# Designing a nanobody against a SiaC family phosphoprotein domain

The binder covers a largely helical patch of its target, a SiaC family regulatory phosphoprotein domain-containing protein from Cytophagales. The patch mixes hydrophobic and charged side chains and runs into a short loop. All structures and binding outcomes here are computational predictions, and none comes from an assay.

Target sequence: MLRPLHLERKPDTPAVKFDLNGTLSVAGRSLPENAESFYKPLIDWVDRYADTAEPAVTVLTIELEYFNSSSVKQILMILLKLEELHRKEGKEVQVIWSYNQDDELMEMKGREMESLIDLPFSMQAYSL

Starting nanobody (VHH, 112 residues): EVQLVESGGGLVQAGGSLRLSCVASGITSNGNNQAWYRQPPGNERDWVATIILEFPIYADSVKGRFTVSRDNAKNTLYLQMNSLEPEDTATYYCWDRKNKIWGQGTLVTVSS

Computed backbone of the complex, before any changes:
């Protein structure tokens, strides 16, 4: 039986809150020493969730202050799994890309992800 | 109209190798949006490998044995399958994510 996945934020790894009600979030900084190892539980969780998802709507919020190049592949893997869910009858997935309004690079990275992934993105600027 | 045609399937002994090809034709193929799936006999279609942008991404069951690649000049997606096992027996399909189009499939049979 799938259970919620919650990881606390650390200086170099993001907070994670993946709930069975379809509210998913990743927030903080992604500079893991081994990105594959850090993200494997997240990818495995999403894979199981996409197979058995009960909610009609899933919302993934990505609010990263920074992520390194090794994290790019892992984030794409999560998004691709959610693409498969989005294609299922009666299912919808939405991505919220949340970024500091002054961080033009992070905004551009979100738009690049949007162009690669067949999911609706909502680009959400915030101020500090 | 985008059309995908797989080839390269056949009968091979365990431990052997095969290379599958998926040729795309039509107005919108660019290769960054294509994947390999497989359907074992009597089972659902399972994801095998995806190439997105320049990242090859693999299912755990094939990692280290299979290699996905693309020749953009030939508009062809490849799946090099090494160290084949009987459980790799399946019909292999090419999928285009943007156009939501499947190929017709190519049968791979791995005998023990």
């Amino acid at each position: 039986m799938l259970r919620p996945l919650h990881l606390e934020r650390k200086p170099d790894t993001p907070a994670v809150k993946f709930d069975l009600n379809g509210t998913l979030s990743v927030a903080g900084r992604s500079l893991p020493e081994n990105a594959e190892s850090f993200y494997k539980p997240l990818i495995d969780w999403v894979d199981r969730y996409a197979d058995t998802a009960e909610p009609a709507v899933t919302v993934l919020t990505i609010e990263l202050e920074y992520f390194n190049s090794s994290s790019v592949k892992q984030i794409l893997m999560i998004l691709l799994k959610l693409e498969e869910l989005h294609r299922k009858e009666g299912k919808e997935v939405q991505v919220i890309w949340s970024y500091n309004q002054d961080d033009e690079l992070m905004e551009m990275k979100g738009r690049e992800m949007e162009s690669l992934i067949d999911l609706p993105f909502s680009m959400q600027a915030y101020s500090l | 109209e985008v059309q995908l045609v797989e080839s390269g399937g056949g009968l091979v002994q365990a431990g052997g190798s095969l290379r599958l090809s998926c040729v795309a034709s039509g107005i919108t193929s660019n290769g960054n949006n294509q994947a390999w799936y497989r359907q074992p006999p009597g089972n659902e279609r399972d994801w095998v490998a995806t190439i997105i942008l320049e990242f090859p991404i693999y299912a755990d069951s094939v990692k280290g044995r299979f290699t996905v690649s693309r020749d953009n000049a030939k508009n062809t997606l490849y799946l090099q399958m090494n160290s084949l096992e009987p459980e790799d027996t399946a019909t292999y399909y090419c999928w285009d994510r943007k156009n939501k189009i499947w190929g017709q499939g190519t049968l791979v049979t791995v005998s023990s």

Numbering is sequential along each chain and follows no antibody scheme. At the start, the binder's CDR2 lies against target V72, K73, L76, M77, L80 and L116. In CDR3, R97 and K100 form salt bridges with target E83 and D118. Each mutant is built on the baseline, the best design so far, and all mutations are in the binder.

## 1. N33Q and I57T

Once N33Q and I57T are made, the predicted interaction is badly undermined. In the baseline, N33 in CDR1 only grazes target L116, and I57 in CDR2 rests on target M77. The mutant cannot be placed reliably on the target. Threonine may offer methionine too little hydrophobic surface, but the longer Q33 could also be responsible.

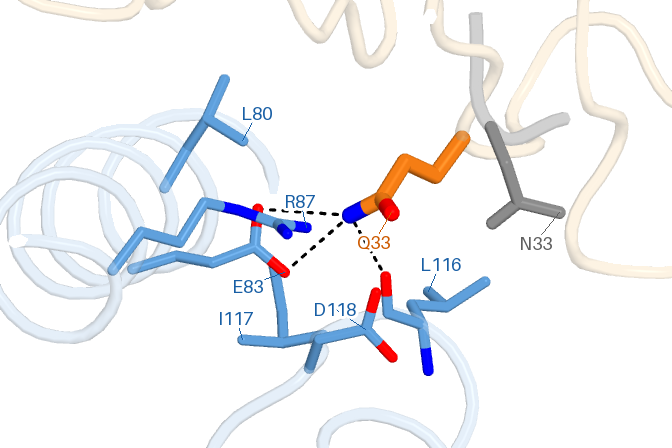
N33Q near target L80, E83 and L116, with the old side chain in gray, the new one in orange and target residues in blue. These views use one predicted model apiece and draw its polar contacts as dashes; the discussion ignores those that don't recur across predictions.

## 2. N33R and F55Y

The N33R/F55Y mutant is predicted to be a far stronger binder and becomes the baseline. R33 forms a salt bridge with target E83 and a hydrogen bond to the L116 backbone, both well suited to a long, positive side chain. In CDR2, Y55 keeps the contacts of F55 with target V72 and K73 but leaves L76.

The pose also shifts. Binder R97 gives up E83 and gains target S115 and the body of L116, while L53 reaches target E112 and I52 leaves L80. The new arginine is a plausible source of the gain, though the tyrosine may contribute.

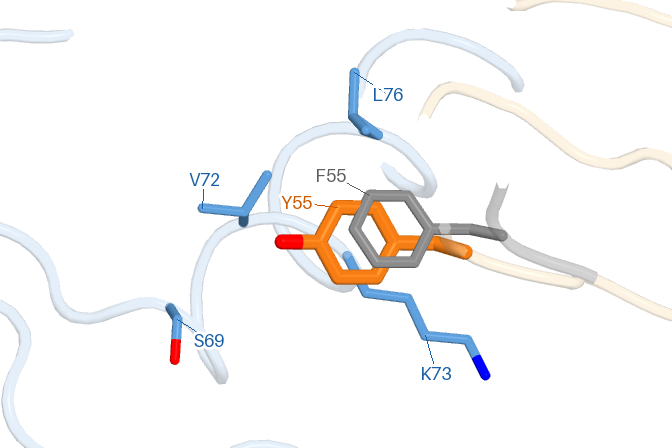
F55Y beside target S69, V72, K73 and L76.

## 3. R33I and R97H

For R33I with R97H, the prediction is much weaker binding, with no dependable pose. Isoleucine cannot make the polar bonds of R33. Histidine, shorter and mostly neutral, is a poor substitute for R97, which in the baseline pairs with target D118 and contacts S115 and L116. Removing both positive charges probably leaves this acidic region without partners.

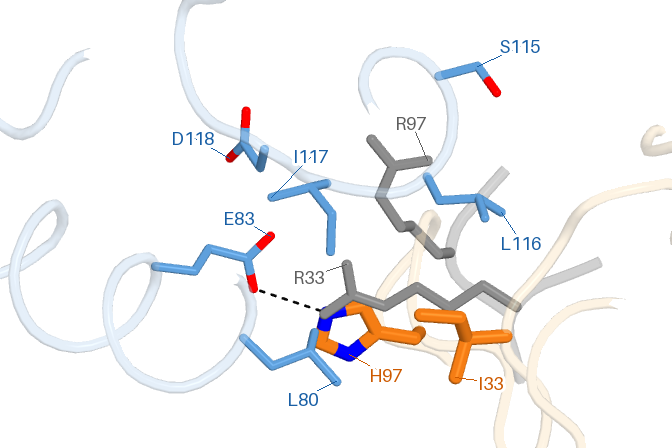
R97H and R33I near target E83, S115, L116 and D118.

## 4. I57F and K100R

Under I57F and K100R, predicted affinity goes up, and both mutations are carried forward. Where I57 meets only target M77, F57 spreads over K73, L76, M77 and L80. A flat ring suits this stretch of aliphatic surface.

K100 has no lasting contact in the shifted pose, whereas R100 forms a salt bridge with target D118. Elsewhere, binder I52 regains L80, Y55 gains L76 and R97 settles against D118, while L53 loses E112. Either mutation, or both, could account for the improvement.

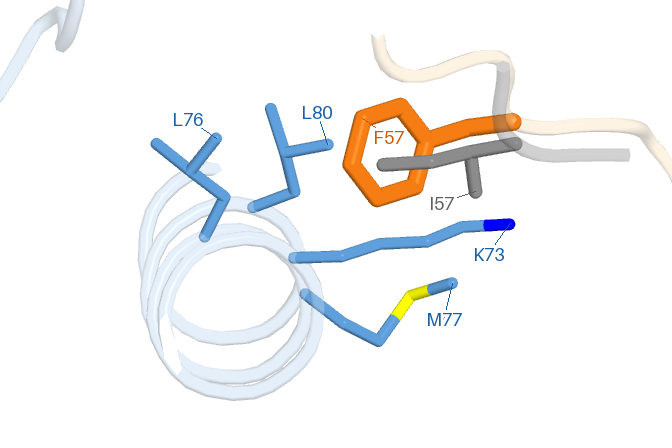
I57F against target K73, L76, M77 and L80.

## 5. S29L, N32Q and R97F

Once S29L, N32Q and R97F are made, the modelled interaction is strengthened, and all three join the baseline. In CDR1, position 29 makes no consistent contact as either residue, and position 32 still only brushes target L116.

The visible change is at 97. Arginine's salt bridge with D118 and hydrogen bond to the S115 backbone give way to a ring lying against target L116, I117 and D118. Binder R33 also closes in on L116. With R100 still paired to D118, hydrophobic coverage may be worth more here than another charge, although R97F is not tested alone.

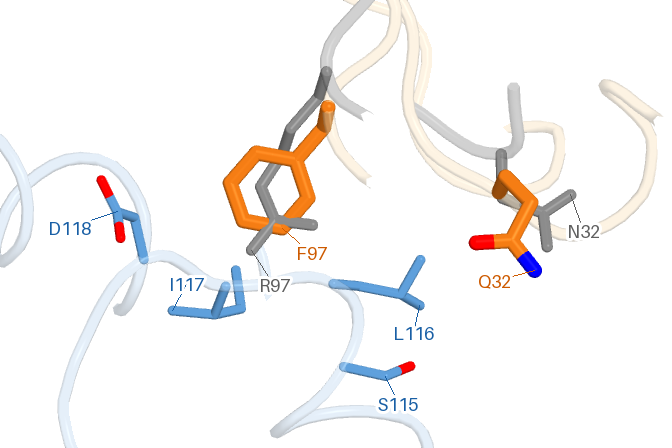
R97F and N32Q near target S115, L116, I117 and D118.

## 6. F57W and F97M

The F57W/F97M mutant is predicted to be the weaker binder. W57 keeps target M77 and L80 but loses K73 and L76, and the backbone of neighboring P56 loses its hydrogen bond to K73. This suggests that tryptophan is too bulky to sit as phenylalanine does. M97 touches the same target residues as F97, so any cost there is not evident from the contacts.

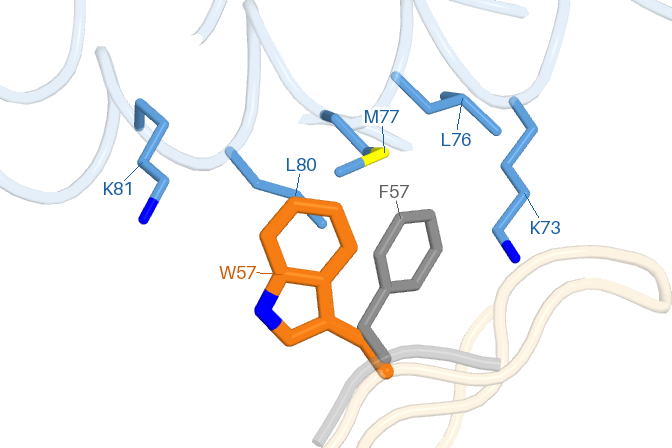
F57W near target K73, L76, M77 and L80.

## 7. G31L and R33E

With G31L and R33E, the binding prediction falls far below the baseline, and the pose becomes uncertain. Glutamate puts a negative charge where R33 pairs with target E83, so repulsion is likely. G31 in CDR1 only skims target L116, and leucine there may crowd the interface or restrict the loop.

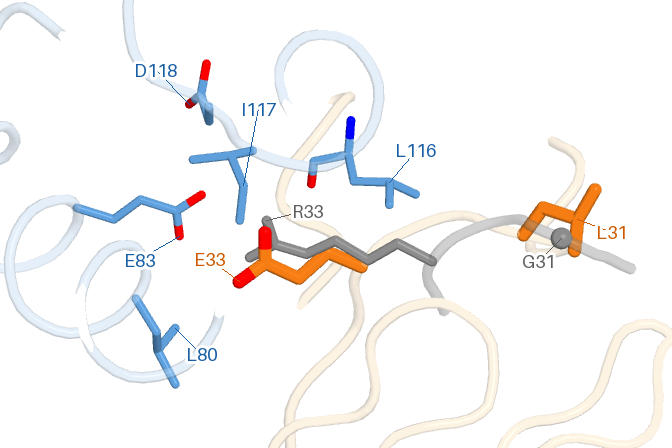
R33E and G31L near target E83, L116 and D118.

## 8. R33Y and F57T

Under R33Y and F57T, computed affinity drops sharply, and no reliable complex emerges. Tyrosine cannot form a salt bridge with target E83, and threonine is too small to span K73 to L80 as F57 does. Both losses probably matter.

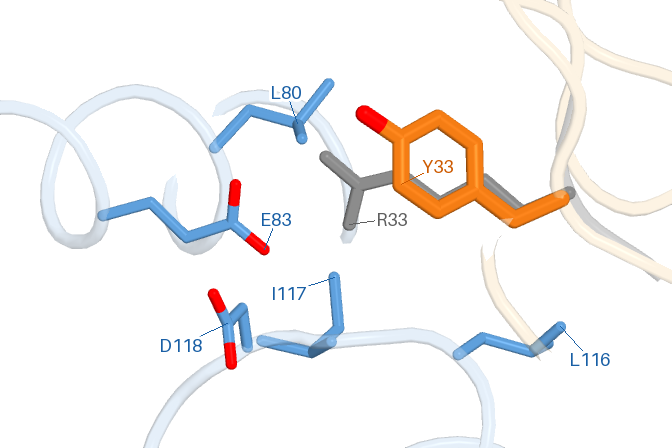
R33Y near target E83 and L116, with the mutant laid onto the baseline pose.

## 9. R33Y and P56D

Once R33Y and P56D are made, the predicted interaction is severely undermined, leaving no trustworthy pose. P56 bonds to target K73 through its backbone. Aspartate might seem a natural partner for that lysine, but any benefit fails to offset the loss of the E83 salt bridge and of proline's rigidity.

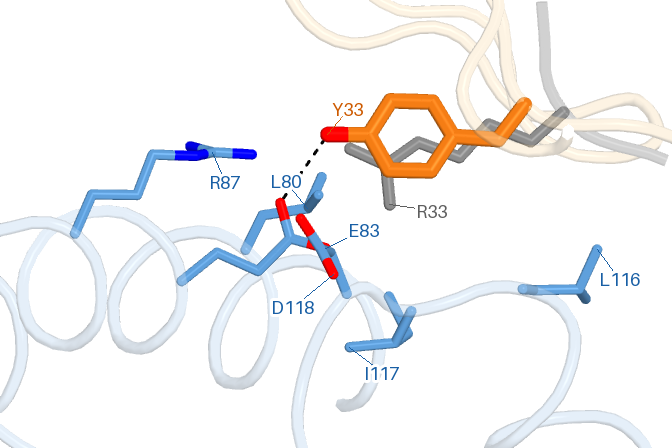
R33Y near target L80, E83, R87 and L116.

## 10. G31L and R33I

The G31L/R33I mutant is expected to bind far more weakly, and its placement is unresolved. Isoleucine could in principle lie against target L116, but it cannot bond to that residue's backbone or pair with E83. As in mutant 7, the cost of filling out the glycine at 31 cannot be separated from that of losing R33.

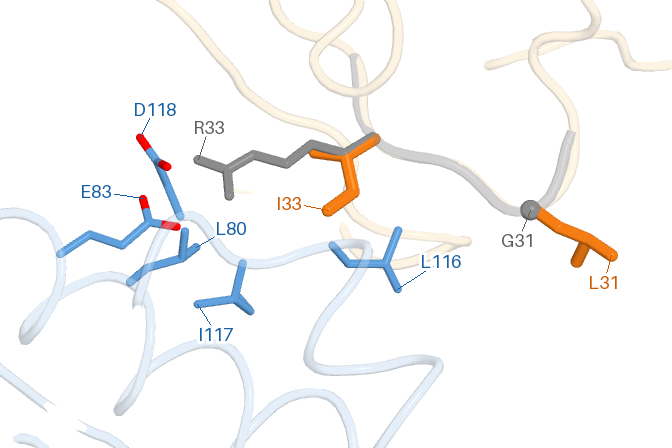
R33I and G31L near target E83 and L116, superimposed on the baseline pose.

## 11. R33M and Y55F

For R33M with Y55F, the prediction is much weaker binding and no settled pose. Methionine has much of arginine's length but lacks its charged, hydrogen-bonding tip. Phenylalanine removes only the hydroxyl of Y55, and it already covers target V72, K73 and L76 in the starting design. The loss of R33 is therefore the likelier cause.

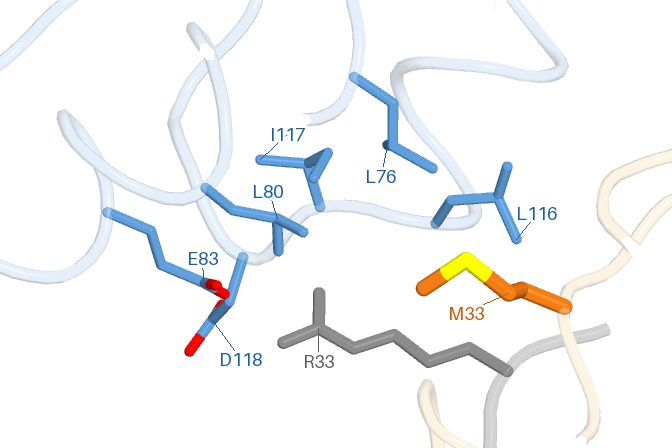
R33M near target L80, E83 and L116.

## 12. L53F and Y55R

Under L53F and Y55R, predicted affinity goes down steeply, and the binder no longer docks convincingly even with R33 intact. In the current baseline, L53 sits against target E112 and L116, where a ring may not fit. Arginine at 55 replaces the aromatic cover over V72 and L76 and brings a positive charge near target K73, which is probably unfavorable.

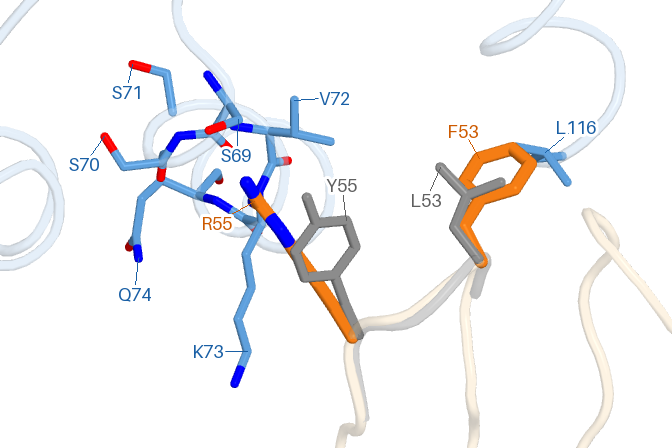
Y55R and L53F near target V72, K73 and L116, shown on the baseline pose.

## 13. L53I and P56A

Once L53I and P56A are made, the predicted interaction is about the same, and the baseline stays. I53 loses target E112 but keeps L116, suggesting that the hydrophobic contact matters more. A56 preserves the hydrogen bond to target K73, which uses the binder's backbone and does not require proline.

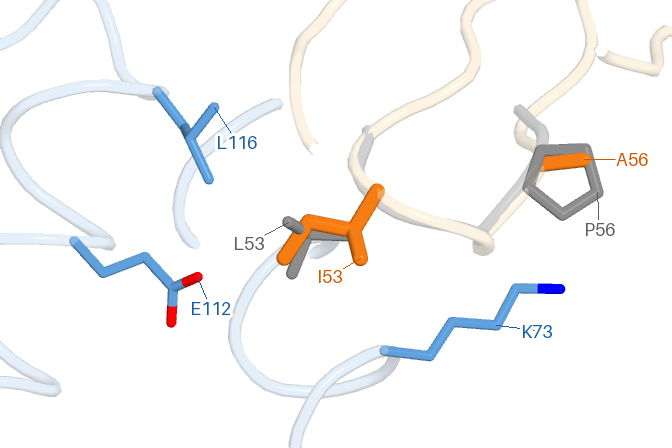
L53I and P56A near target K73, E112 and L116.

## 14. R33N and F97R

The R33N/F97R mutant, which restores two starting residues, is predicted to be a far weaker binder, though it still docks. N33 keeps the hydrogen bond to the target L116 backbone but loses the E83 salt bridge and the packing against L116.

R97 covers the same residues as F97, adding a salt bridge with D118 and hydrogen bonds to the S115 and I117 backbone. These extra polar contacts do not compensate, which suggests that an arginine is more useful at 33 than at 97.

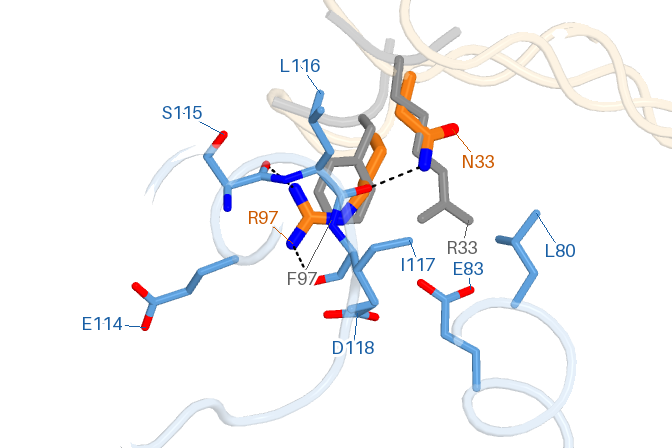
F97R and R33N near target E83, S115, L116, I117 and D118.

## 15. L53D, Y55V and R100L

With L53D, Y55V and R100L, the binding prediction is greatly weakened, and the pose is indeterminate. Aspartate puts a negative charge by target E112 and the hydrophobic L116. Valine lacks the reach of Y55 over V72, K73 and L76, and leucine cannot pair with D118. Any of these could contribute.

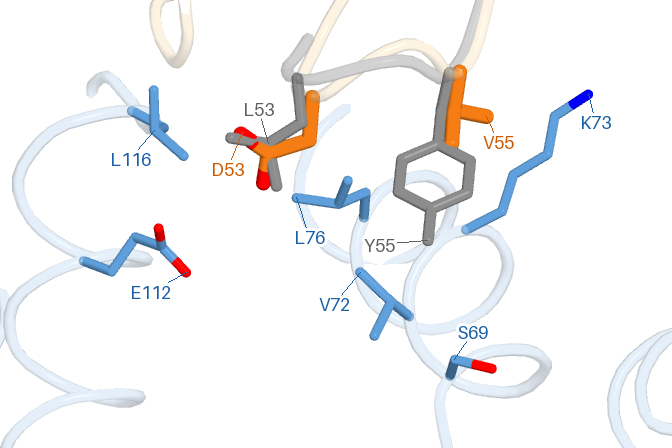
Y55V and L53D near target V72, K73, L76, E112 and L116, overlaid on the baseline pose.

## 16. R33H, F57H and F97M

Under R33H, F57H and F97M, computed affinity falls a long way, with no credible placement. Histidine is probably too short and weakly charged at 33 to hold target E83, and too polar at 57 for L76, M77 and L80. M97 is compatible with docking in mutant 6, so the histidines are the stronger suspects.

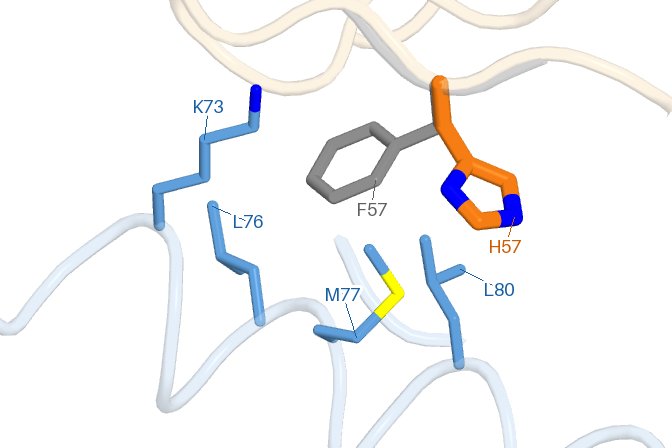
F57H near target K73, L76, M77 and L80, with the mutant placed on the baseline pose.

## 17. Q32M and P56Y

Once Q32M and P56Y are made, the predicted interaction is weaker. M32 touches target L116 as lightly as Q32 does, and Y56 keeps the backbone hydrogen bond to K73. The contacts do not explain the decline.

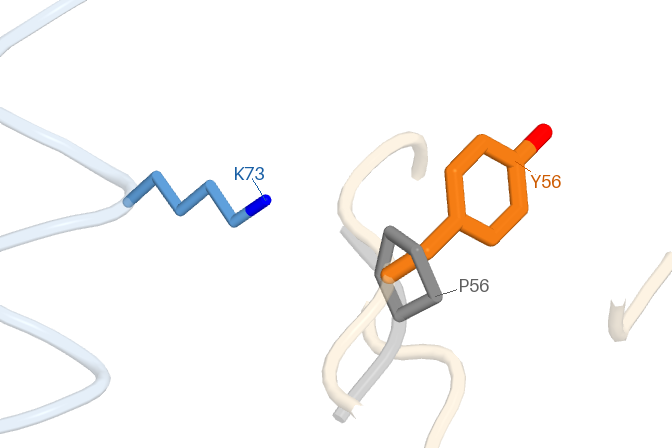
P56Y beside target K73.

## The best design and what the target wants

Mutant 5 is the best design, carrying S29L, N32Q, N33R, F55Y, I57F, R97F and K100R. It has a confidently modelled interface and is predicted to bind far better than the start.

Final sequence: EVQLVESGGGLVQAGGSLRLSCVASGITLNGQRQAWYRQPPGNERDWVATIILEYPFYADSVKGRFTVSRDNAKNTLYLQMNSLEPEDTATYYCWDFKNRIWGQGTLVTVSS

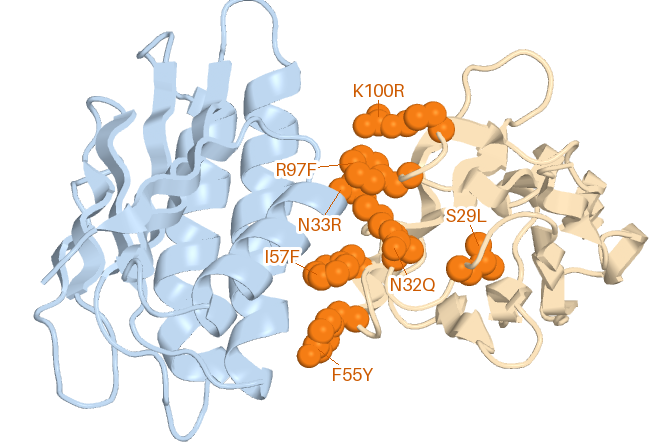
The final complex, with the target in pale blue, the binder in pale orange and side chains that differ from the start as orange spheres.

The predictions favor hydrophobic coverage supported by salt bridges. Binder R33 pairs with target E83 and bonds to the L116 backbone, while R100 pairs with D118. Every mutant that replaces R33 is predicted to bind far worse, although each also carries another mutation.

Over target V72, K73, L76, M77 and L80, the favored residues are tyrosine at binder position 55 and phenylalanine at 57, alongside I52. Around target L116, they are leucine or isoleucine at 53 and phenylalanine at 97. Position 56 contributes through its backbone and appears to accept proline or alanine. Positions 29 and 32 make little or no contact.

The predictions argue against neutral or acidic residues at 33, charges at 53 or 55, and polar or oversized side chains at 57. Because the mutations are always tested in combination, these preferences remain inferences.